User: A leucine juts from a helix in the middle of this site, flanked by a phenylalanine and lysines. The target is a Flavobacteriaceae response regulator, possibly just one domain of it: MLIDDNKIDLFVNQRIIEKYNPEVKTRVFNNGNSALSFLKLLDLKETIESETIPSVILLDINMPEMSGFNFFKEFKQLSTLLKNKIEVYILSSSTSPDDVRKAQNESLCAGYITKPLTVDKLKSLLDKSVNMIQDEPFKKIV

The starting minibinder is: SSELEKVANRPEVKREMERIISSTSSGNPKELLKRGKELLKKRGGTVTRNQAIDVLLEVLEEMQ

In silico complex, binder last:
Amino acid sequence: MLIDDNKIDLFVNQRIIEKYNPEVKTRVFNNGNSALSFLKLLDLKETIESETIPSVILLDINMPEMSGFNFFKEFKQLSTLLKNKIEVYILSSSTSPDDVRKAQNESLCAGYITKPLTVDKLKSLLDKSVNMIQDEPFKKIV
Amino acid sequence: SSELEKVANRPEVKREMERIISSTSSGNPKELLKRGKELLKKRGGTVTRNQAIDVLLEVLEEMQ
């Protein structure tokens, strides 16, 4: 799932994700509120098909109507079942030490990705076969 | 169908529908429900509560 108000970034990032894994289906949302409403409605189902649950969310924090960190306040309210299946990564052009520190202090944030998104950055974060042997308790910043 | 209307009228569902409409500046709850009923006709008209939620999720994705 991609959450970004910039249509050019959404298009480019979908192409990079397709290059990384052409079998991945990508849902796009142009604002955090619509994405959260989708997840909240999905959480109302008695049974949820695992294919309908996004395994990864790429979240831009530089959105004018919702700060990306406010997304986590509502994401926290989702069921434990749904939250345990979803990893949320921040995807931002910001290199601000304050933004990086906020992401590291957010327990529901799995990592921080600096724009531009690349296939190598996706491999570094999502290619679990390489990381299964390593014991790394720290959130990755790429 | 009456099941789609029951689901769409639940306070938690209405809240999320209204939030999406407000953030996209598109349509209204009645238009979304009408679109949902159109999608249900293609599925044979009778649905469970979970299938009604799936129809609403499909309508919401169309608004993006």
């Amino acid at each position: 799932m991609l959450i970004d108000d910039n249509k050019i970034d959404l298009f480019v990032n979908q192409r990079i994700i397709e290059k990384y894994n052409p079998e991945v289906k990508t849902r796009v949302f142009n604002n955090g509120n619509s994405a959260l409403s989708f997840l909240k409605l999905l959480d109302l189902k008695e049974t949820i098909e695992s294919e309908t649950i996004p395994s990864v969310i790429l979240l831009d924090i530089n959105m004018p109507e919702m700060s990306g960190f406010n997304f986590f306040k509502e994401f926290k309210q989702l069921s434990t079942l749904l939250k345990n299946k979803i990893e949320v990564y921040i995807l931002s052009s910001s290199t601000s030490p304050d933004d990086v520190r906020k992401a590291q202090n957010e327990s529901l944030c799995a990592g921080y990705i600096t724009k531009p998104l690349t296939v190598d950055k996706l491999k570094s974060l999502l290619d679990k076969s390489v990381n299964m042997i390593q014991d790394e308790p720290f959130k990755k910043i790429v | 169908s009456s099941e789609l209307e029951k689901v769409a009228n639940r306070p938690e569902v209405k809240r999320e529908m209204e939030r999406i409409i407000s953030s996209t500046s598109s349509g209204n709850p009645k238009e979304l429900l009408k679109r949902g009923k159109e999608l249900l006709k293609k599925r044979g008209g009778t649905v469970t509560r979970n299938q009604a939620i799936d129809v609403l999720l499909e309508v919401l994705e169309e608004m993006q």

How do they meet?

Model: Every structure and binding outcome here is computed, not measured. That leucine is the target's Leu41, and the binder's second and fourth helices lie against the stretch around it. Each mutant is built on the incumbent, the best design so far, and compared with it.

User: Binder Arg19 hydrogen-bonds to target Asn33 and Ser37 and pairs with Glu74, though it sits near the like-charged Lys40. Binder Ile53 rests on target Leu44 and Lys45. Would you expect arginine 19 to serine plus isoleucine 53 to glutamate to loosen the hold?

Model: Yes, the predicted hold loosens, and no reliable pose emerges. Losing arginine's reach or putting a charge against leucine could each be responsible.

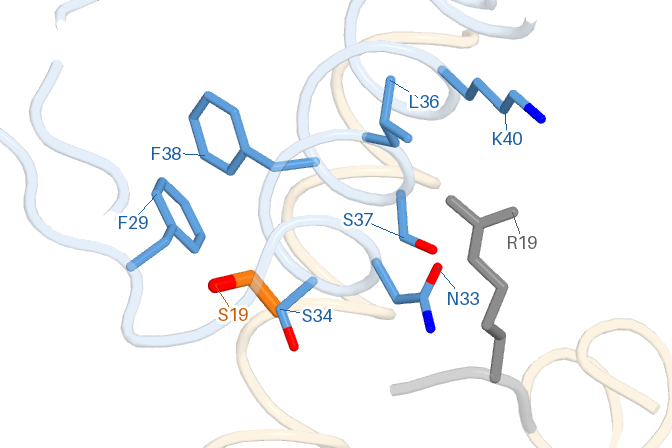
Arginine 19 to serine, overlaid on the earlier pose near target Asn33, Ser37 and Lys40, with the old side chain gray, the new orange and target residues blue. Only one of the repeated predictions is pictured each time, with dashes for its possible hydrogen bonds; the text counts only contacts that most of the models share.

User: Binder Ile53 still has those contacts, while Leu60, in the same helix, has no steady partner. Good or bad for binding: isoleucine 53 to tryptophan with leucine 60 to lysine?

Model: Very bad, by prediction. The placement becomes uncertain. Tryptophan may be too bulky, or lysine unwelcome near a greasy surface; the pairing cannot separate them.

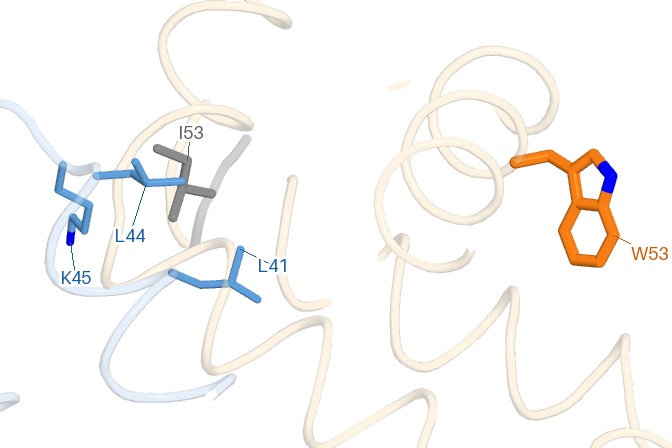
Isoleucine 53 to tryptophan, overlaid on the earlier pose by target Leu41, Leu44 and Lys45.

User: Summarise the binding consequence of changing only that unengaged residue, leucine 60 to threonine.

Model: Enhanced predicted binding, making this the incumbent. Thr60 only grazes target Phe29, Ser34, Phe38 and Leu41, but the binder shifts. Its Glu12 and Glu16 give up contacts with target Leu44 and Ser37, while its Pro29 settles on Lys40 and Leu44. The gain probably comes from this reseating.

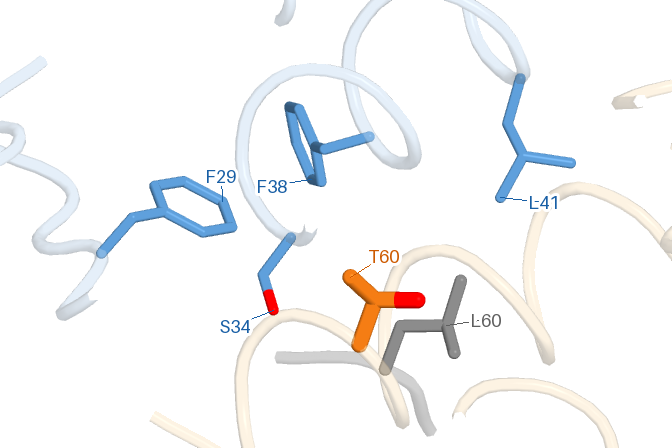
Leucine 60 to threonine, with target Phe29, Ser34, Phe38 and Leu41.

User: Binder Leu56, in the fourth helix, now leans on target Leu41. Up, down or flat: binding after leucine 56 to tyrosine?

Model: Sharply down in the prediction, with no dependable docking. A long, rigid ring probably cannot fit where leucine does.

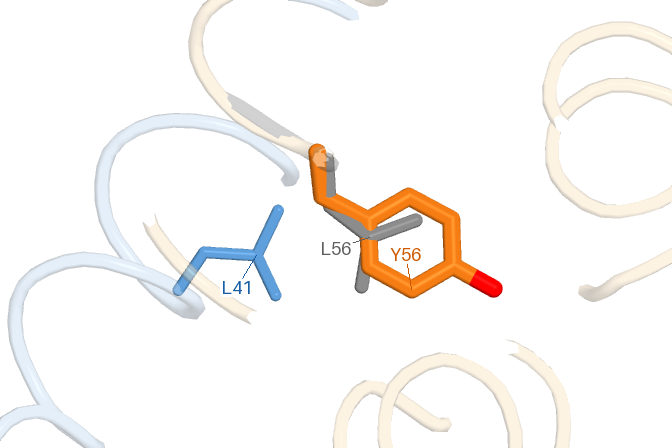
Leucine 56 to tyrosine, beside target Leu41.

User: Pro29, in the binder's third helix, sits on target Lys40 and Leu44. Would you expect proline 29 to glutamate to loosen the hold?

Model: Yes, the modelled hold loosens greatly. Glutamate finds no lasting partner, even in Lys40. Binder Leu32 and Leu33 leave target Leu41 and Leu44, and the pose shifts, restoring some original second-helix contacts. Proline's compact nonpolar ring seems to help seat the third helix.

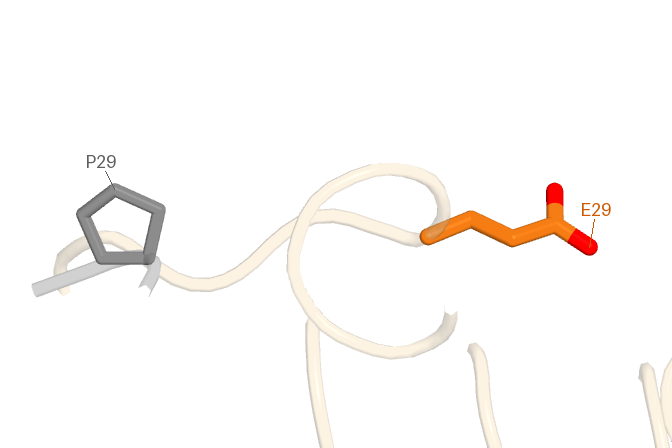
Proline 29 to glutamate, with the old binder overlaid on the new pose and no target residue near enough to draw.

User: Binder Leu57, in the fourth helix, nestles against target Phe38, Leu41 and Leu42. Good or bad: leucine 57 to methionine?

Model: Good, as computed, and it becomes the incumbent. Methionine keeps the same partners. Binder Lys30, Thr60 and Glu61 gain packing on target Leu44, Ser34 and Phe29 respectively, though binder Gln64 loses a hydrogen bond to Ser34. A flexible hydrophobic chain may let its neighbours settle.

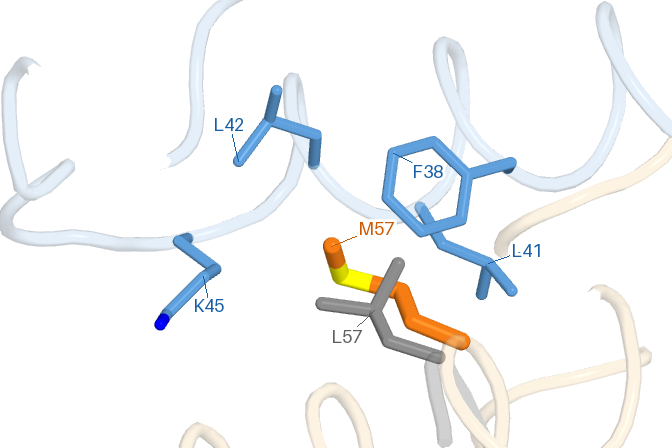
Leucine 57 to methionine, with target Phe38, Leu41, Leu42 and Lys45.

User: Binder Asp54, on that helix too, forms a salt bridge with target Lys45. Summarise the consequence of aspartate 54 to tyrosine.

Model: Greatly reduced predicted binding. Tyrosine makes no stable contact, binder Asn50 stops packing on Lys45, and binder Gln64 loses contacts with target Val28 and Asn30. The charge pair probably steadies the whole helix.

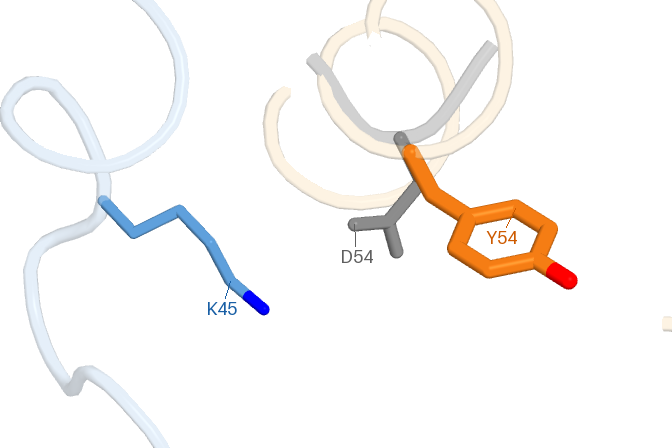
Aspartate 54 to tyrosine, near target Lys45.

User: Gly45, in a binder loop, has no regular target contact, and Thr60 touches target Ser34. Up, down or flat after glycine 45 to methionine with threonine 60 to leucine?

Model: Up, by prediction, and both edits carry forward. Met45 stays off the target, but the restored Leu60 now spreads over target Phe29, Ser34, Ser37 and Phe38. Binder Arg49 also gains packing on target Glu46. Leucine plausibly suits the aromatic patch in this pose, though the pair shares the credit.

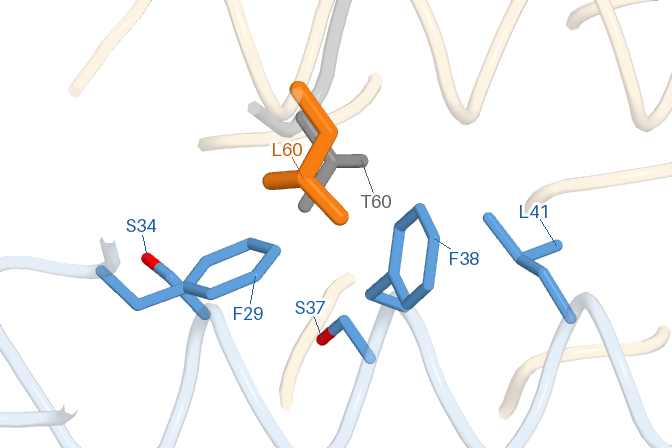
Threonine 60 to leucine, with target Phe29, Ser34, Ser37, Phe38 and Leu41.

User: Binder Asn50, early in the fourth helix, touches target Lys45 and hydrogen-bonds to the Glu46 backbone. Binder Met57 covers Phe38, Leu41 and Leu42. Would asparagine 50 to lysine plus methionine 57 to leucine loosen the hold?

Model: Yes, it is predicted to loosen. Leu57 keeps methionine's partners. Lys50 still touches target Lys45 but loses the backbone bond, and binder Arg49 comes off Glu46. The missing bond and neighbouring positive charges are plausible causes, though this mutant alone cannot show that.

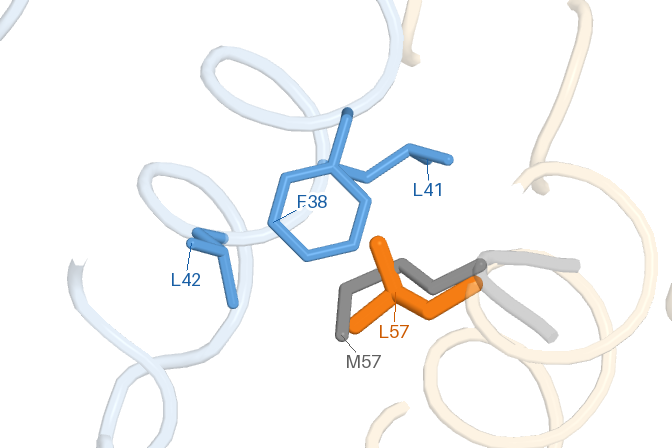
Methionine 57 to leucine, with target Phe38, Leu41 and Leu42.

User: Leu32, in the binder's third helix, touches target Leu41, as does Met57. Good or bad: leucine 32 to arginine with methionine 57 to asparagine?

Model: Very bad for predicted binding. Arg32 trades Leu41 for a hydrogen bond to target Ser37. Asn57 bonds to the Phe38 backbone and still touches Phe38 and Leu41, but loses Leu42. Together, the new polar contacts seem a poor exchange for hydrophobic cover.

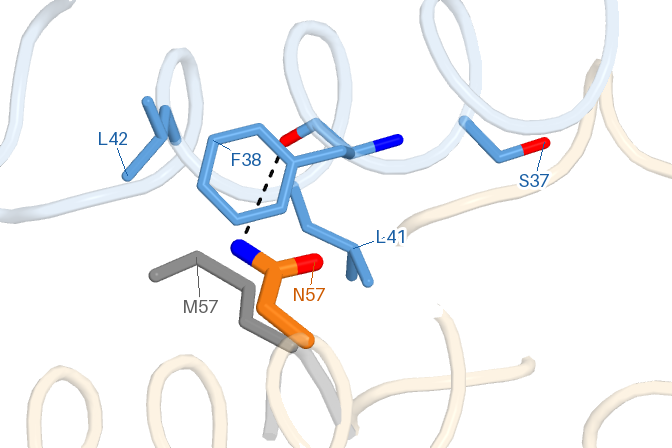
Methionine 57 to asparagine, with target Ser37, Phe38, Leu41 and Leu42.

User: Binder Leu33 brushes target Leu44. The binder's terminal Gln64 lies on target Val28 and Phe29, hydrogen-bonding to Ser34 and the Asn30 backbone. Summarise the effect of leucine 33 to tyrosine with glutamine 64 to histidine.

Model: Reduced binding is predicted. Tyr33 only skims target Leu41, and His64 skims Val28 and Asn30 without either hydrogen bond. Binder Arg49 also loses its bond to the target's Leu44 backbone. Histidine may lack the amide's reach and geometry, but tyrosine could contribute too.

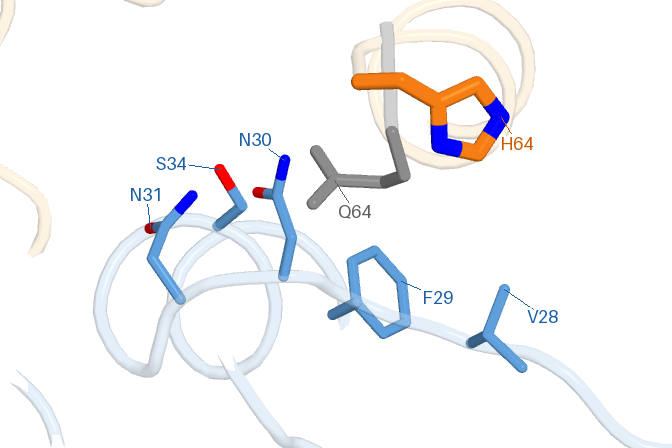
Glutamine 64 to histidine, with target Val28, Phe29, Asn30, Asn31 and Ser34.

User: Binder Asp54 still pairs with target Lys45. Up, down or flat after aspartate 54 to tryptophan?

Model: Down, as modelled. Tryptophan finds nothing to hold, and binder Arg49 slips off target Glu46. As with tyrosine, a neutral ring apparently cannot replace the negative charge.

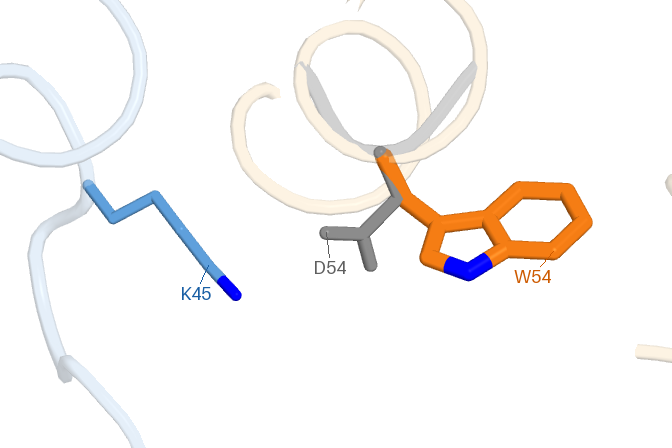
Aspartate 54 to tryptophan, near target Lys45.

User: Binder Pro29 rests on target Lys40 and Leu44, and binder Leu56 on Leu41. Would proline 29 to threonine plus leucine 56 to alanine loosen the hold?

Model: Yes, the computed hold weakens. Thr29 keeps Lys40 but swaps Leu44 for Leu41, which Ala56 scarcely reaches. Thinner packing around these target leucines is a likely cause, with either edit possibly to blame.

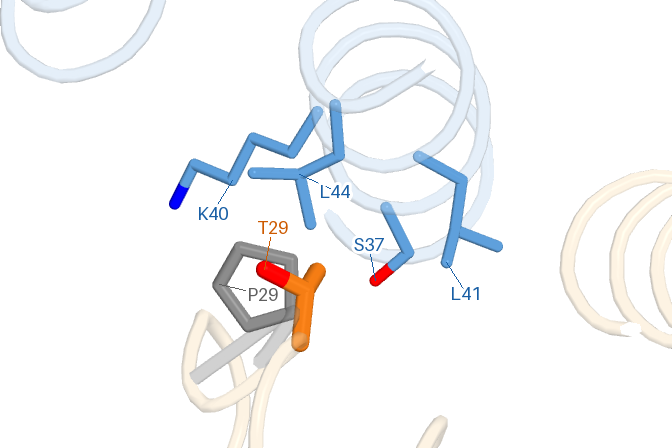
Proline 29 to threonine, with target Ser37, Lys40, Leu41 and Leu44.

User: Binder Met57 remains on target Phe38, Leu41 and Leu42. Good or bad: methionine 57 to leucine by itself?

Model: Neither, by prediction, so the incumbent stays. Leucine covers the same residues, and methionine's earlier advantage seems to depend on its surroundings. This also points to asparagine 50 to lysine as the costly edit in that earlier pair.

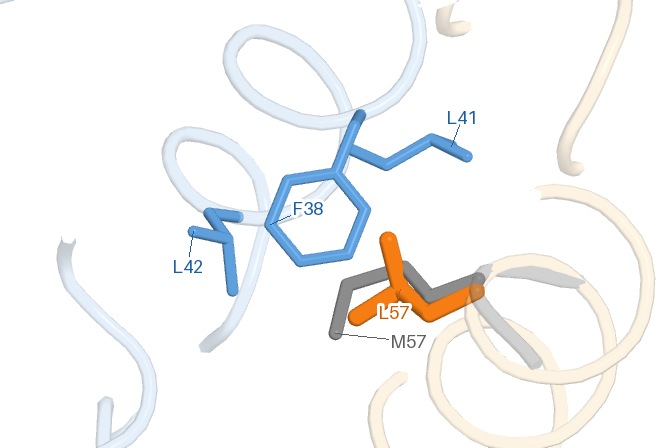
Methionine 57 to leucine alone, with target Phe38, Leu41 and Leu42.

User: The binder's loop residue Met45 has no steady target contact. Summarise the consequence of methionine 45 to alanine.

Model: Essentially unaltered predicted binding, and Met45 is kept. Alanine stays clear of the target too. The long side chain appears unnecessary, which hints that Leu60 drove their joint gain, although replacing glycine may itself have helped.

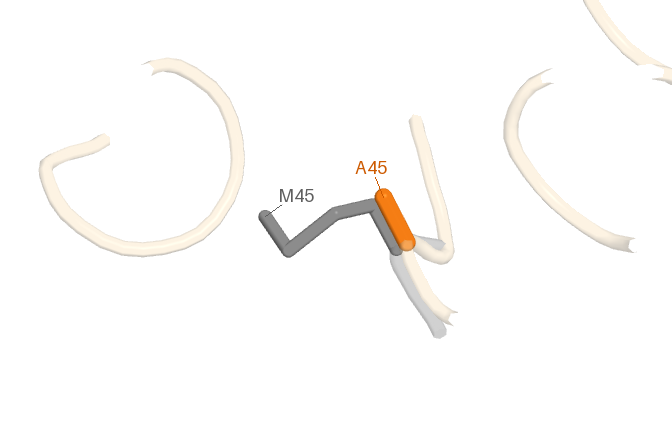
Methionine 45 to alanine, with no target residue near enough to draw.

User: Binder Leu32 touches target Leu41, and binder Leu60 spans Phe29, Ser34, Ser37 and Phe38. Up, down or flat after leucine 32 to histidine with leucine 60 to isoleucine?

Model: About flat in the prediction, so neither is adopted. Ile60 keeps leucine's partners, His32 lightly touches target Ser37 and Leu41, and binder Pro29 gains contact with Leu41. Similar hydrophobic bulk seems to serve at 60, while proline may make up for looser packing at 32.

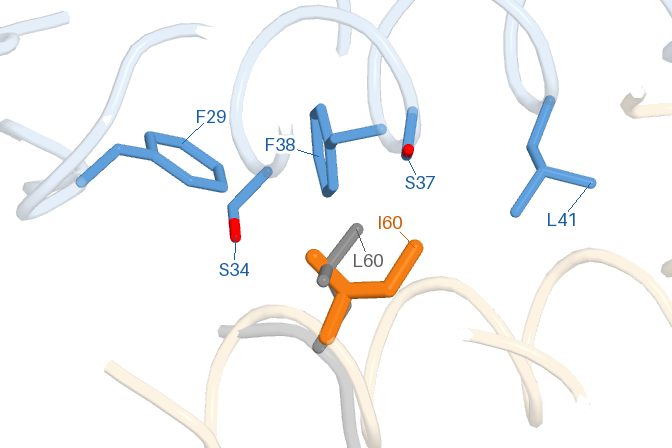
Leucine 60 to isoleucine, with target Phe29, Ser34, Ser37, Phe38 and Leu41.

User: Which design comes out best?

Model: The incumbent carrying glycine 45 to methionine and leucine 57 to methionine, with Leu60 restored: SSELEKVANRPEVKREMERIISSTSSGNPKELLKRGKELLKKRGMTVTRNQAIDVLMEVLEEMQ

Its interface is confidently modelled, and its predicted binding is far better than the start's. The third helix now partners the fourth in place of the second. The contacts do not fully explain how such small net changes produce that shift.

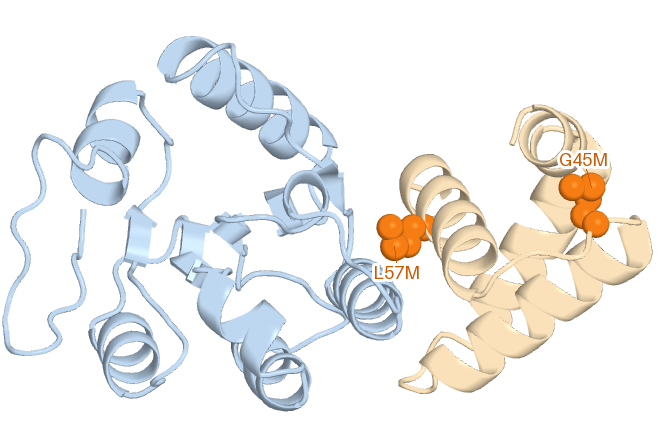
The final complex, target pale blue and binder pale orange, with side chains that differ from the start as orange spheres.

User: What does this target want from a binder?

Model: The predictions favor medium-sized hydrophobic side chains over the target's Phe29, Phe38, Leu41, Leu42 and Leu44. On the binder, that means methionine or leucine at 57, leucine or probably isoleucine at 60, leucine at 56 and proline at 29. Ile53 belongs to this core too, though it is only ever changed alongside other edits.

Around the core, they favor matched polar groups: binder Asp54 for target Lys45, Asn50 for the Glu46 backbone, and probably Gln64 for Asn30 and Ser34. Binder Glu61 pairs with target Arg27 and binder Arg49 bonds to the Leu44 backbone, but neither is tested by an edit.

They disfavor aromatic rings at binder positions 54 and 56, glutamate at 29 and lysine at 50. Less certainly, they argue against charge or extra bulk at 53, and against trading the packing at 32 and 57 for hydrogen bonds.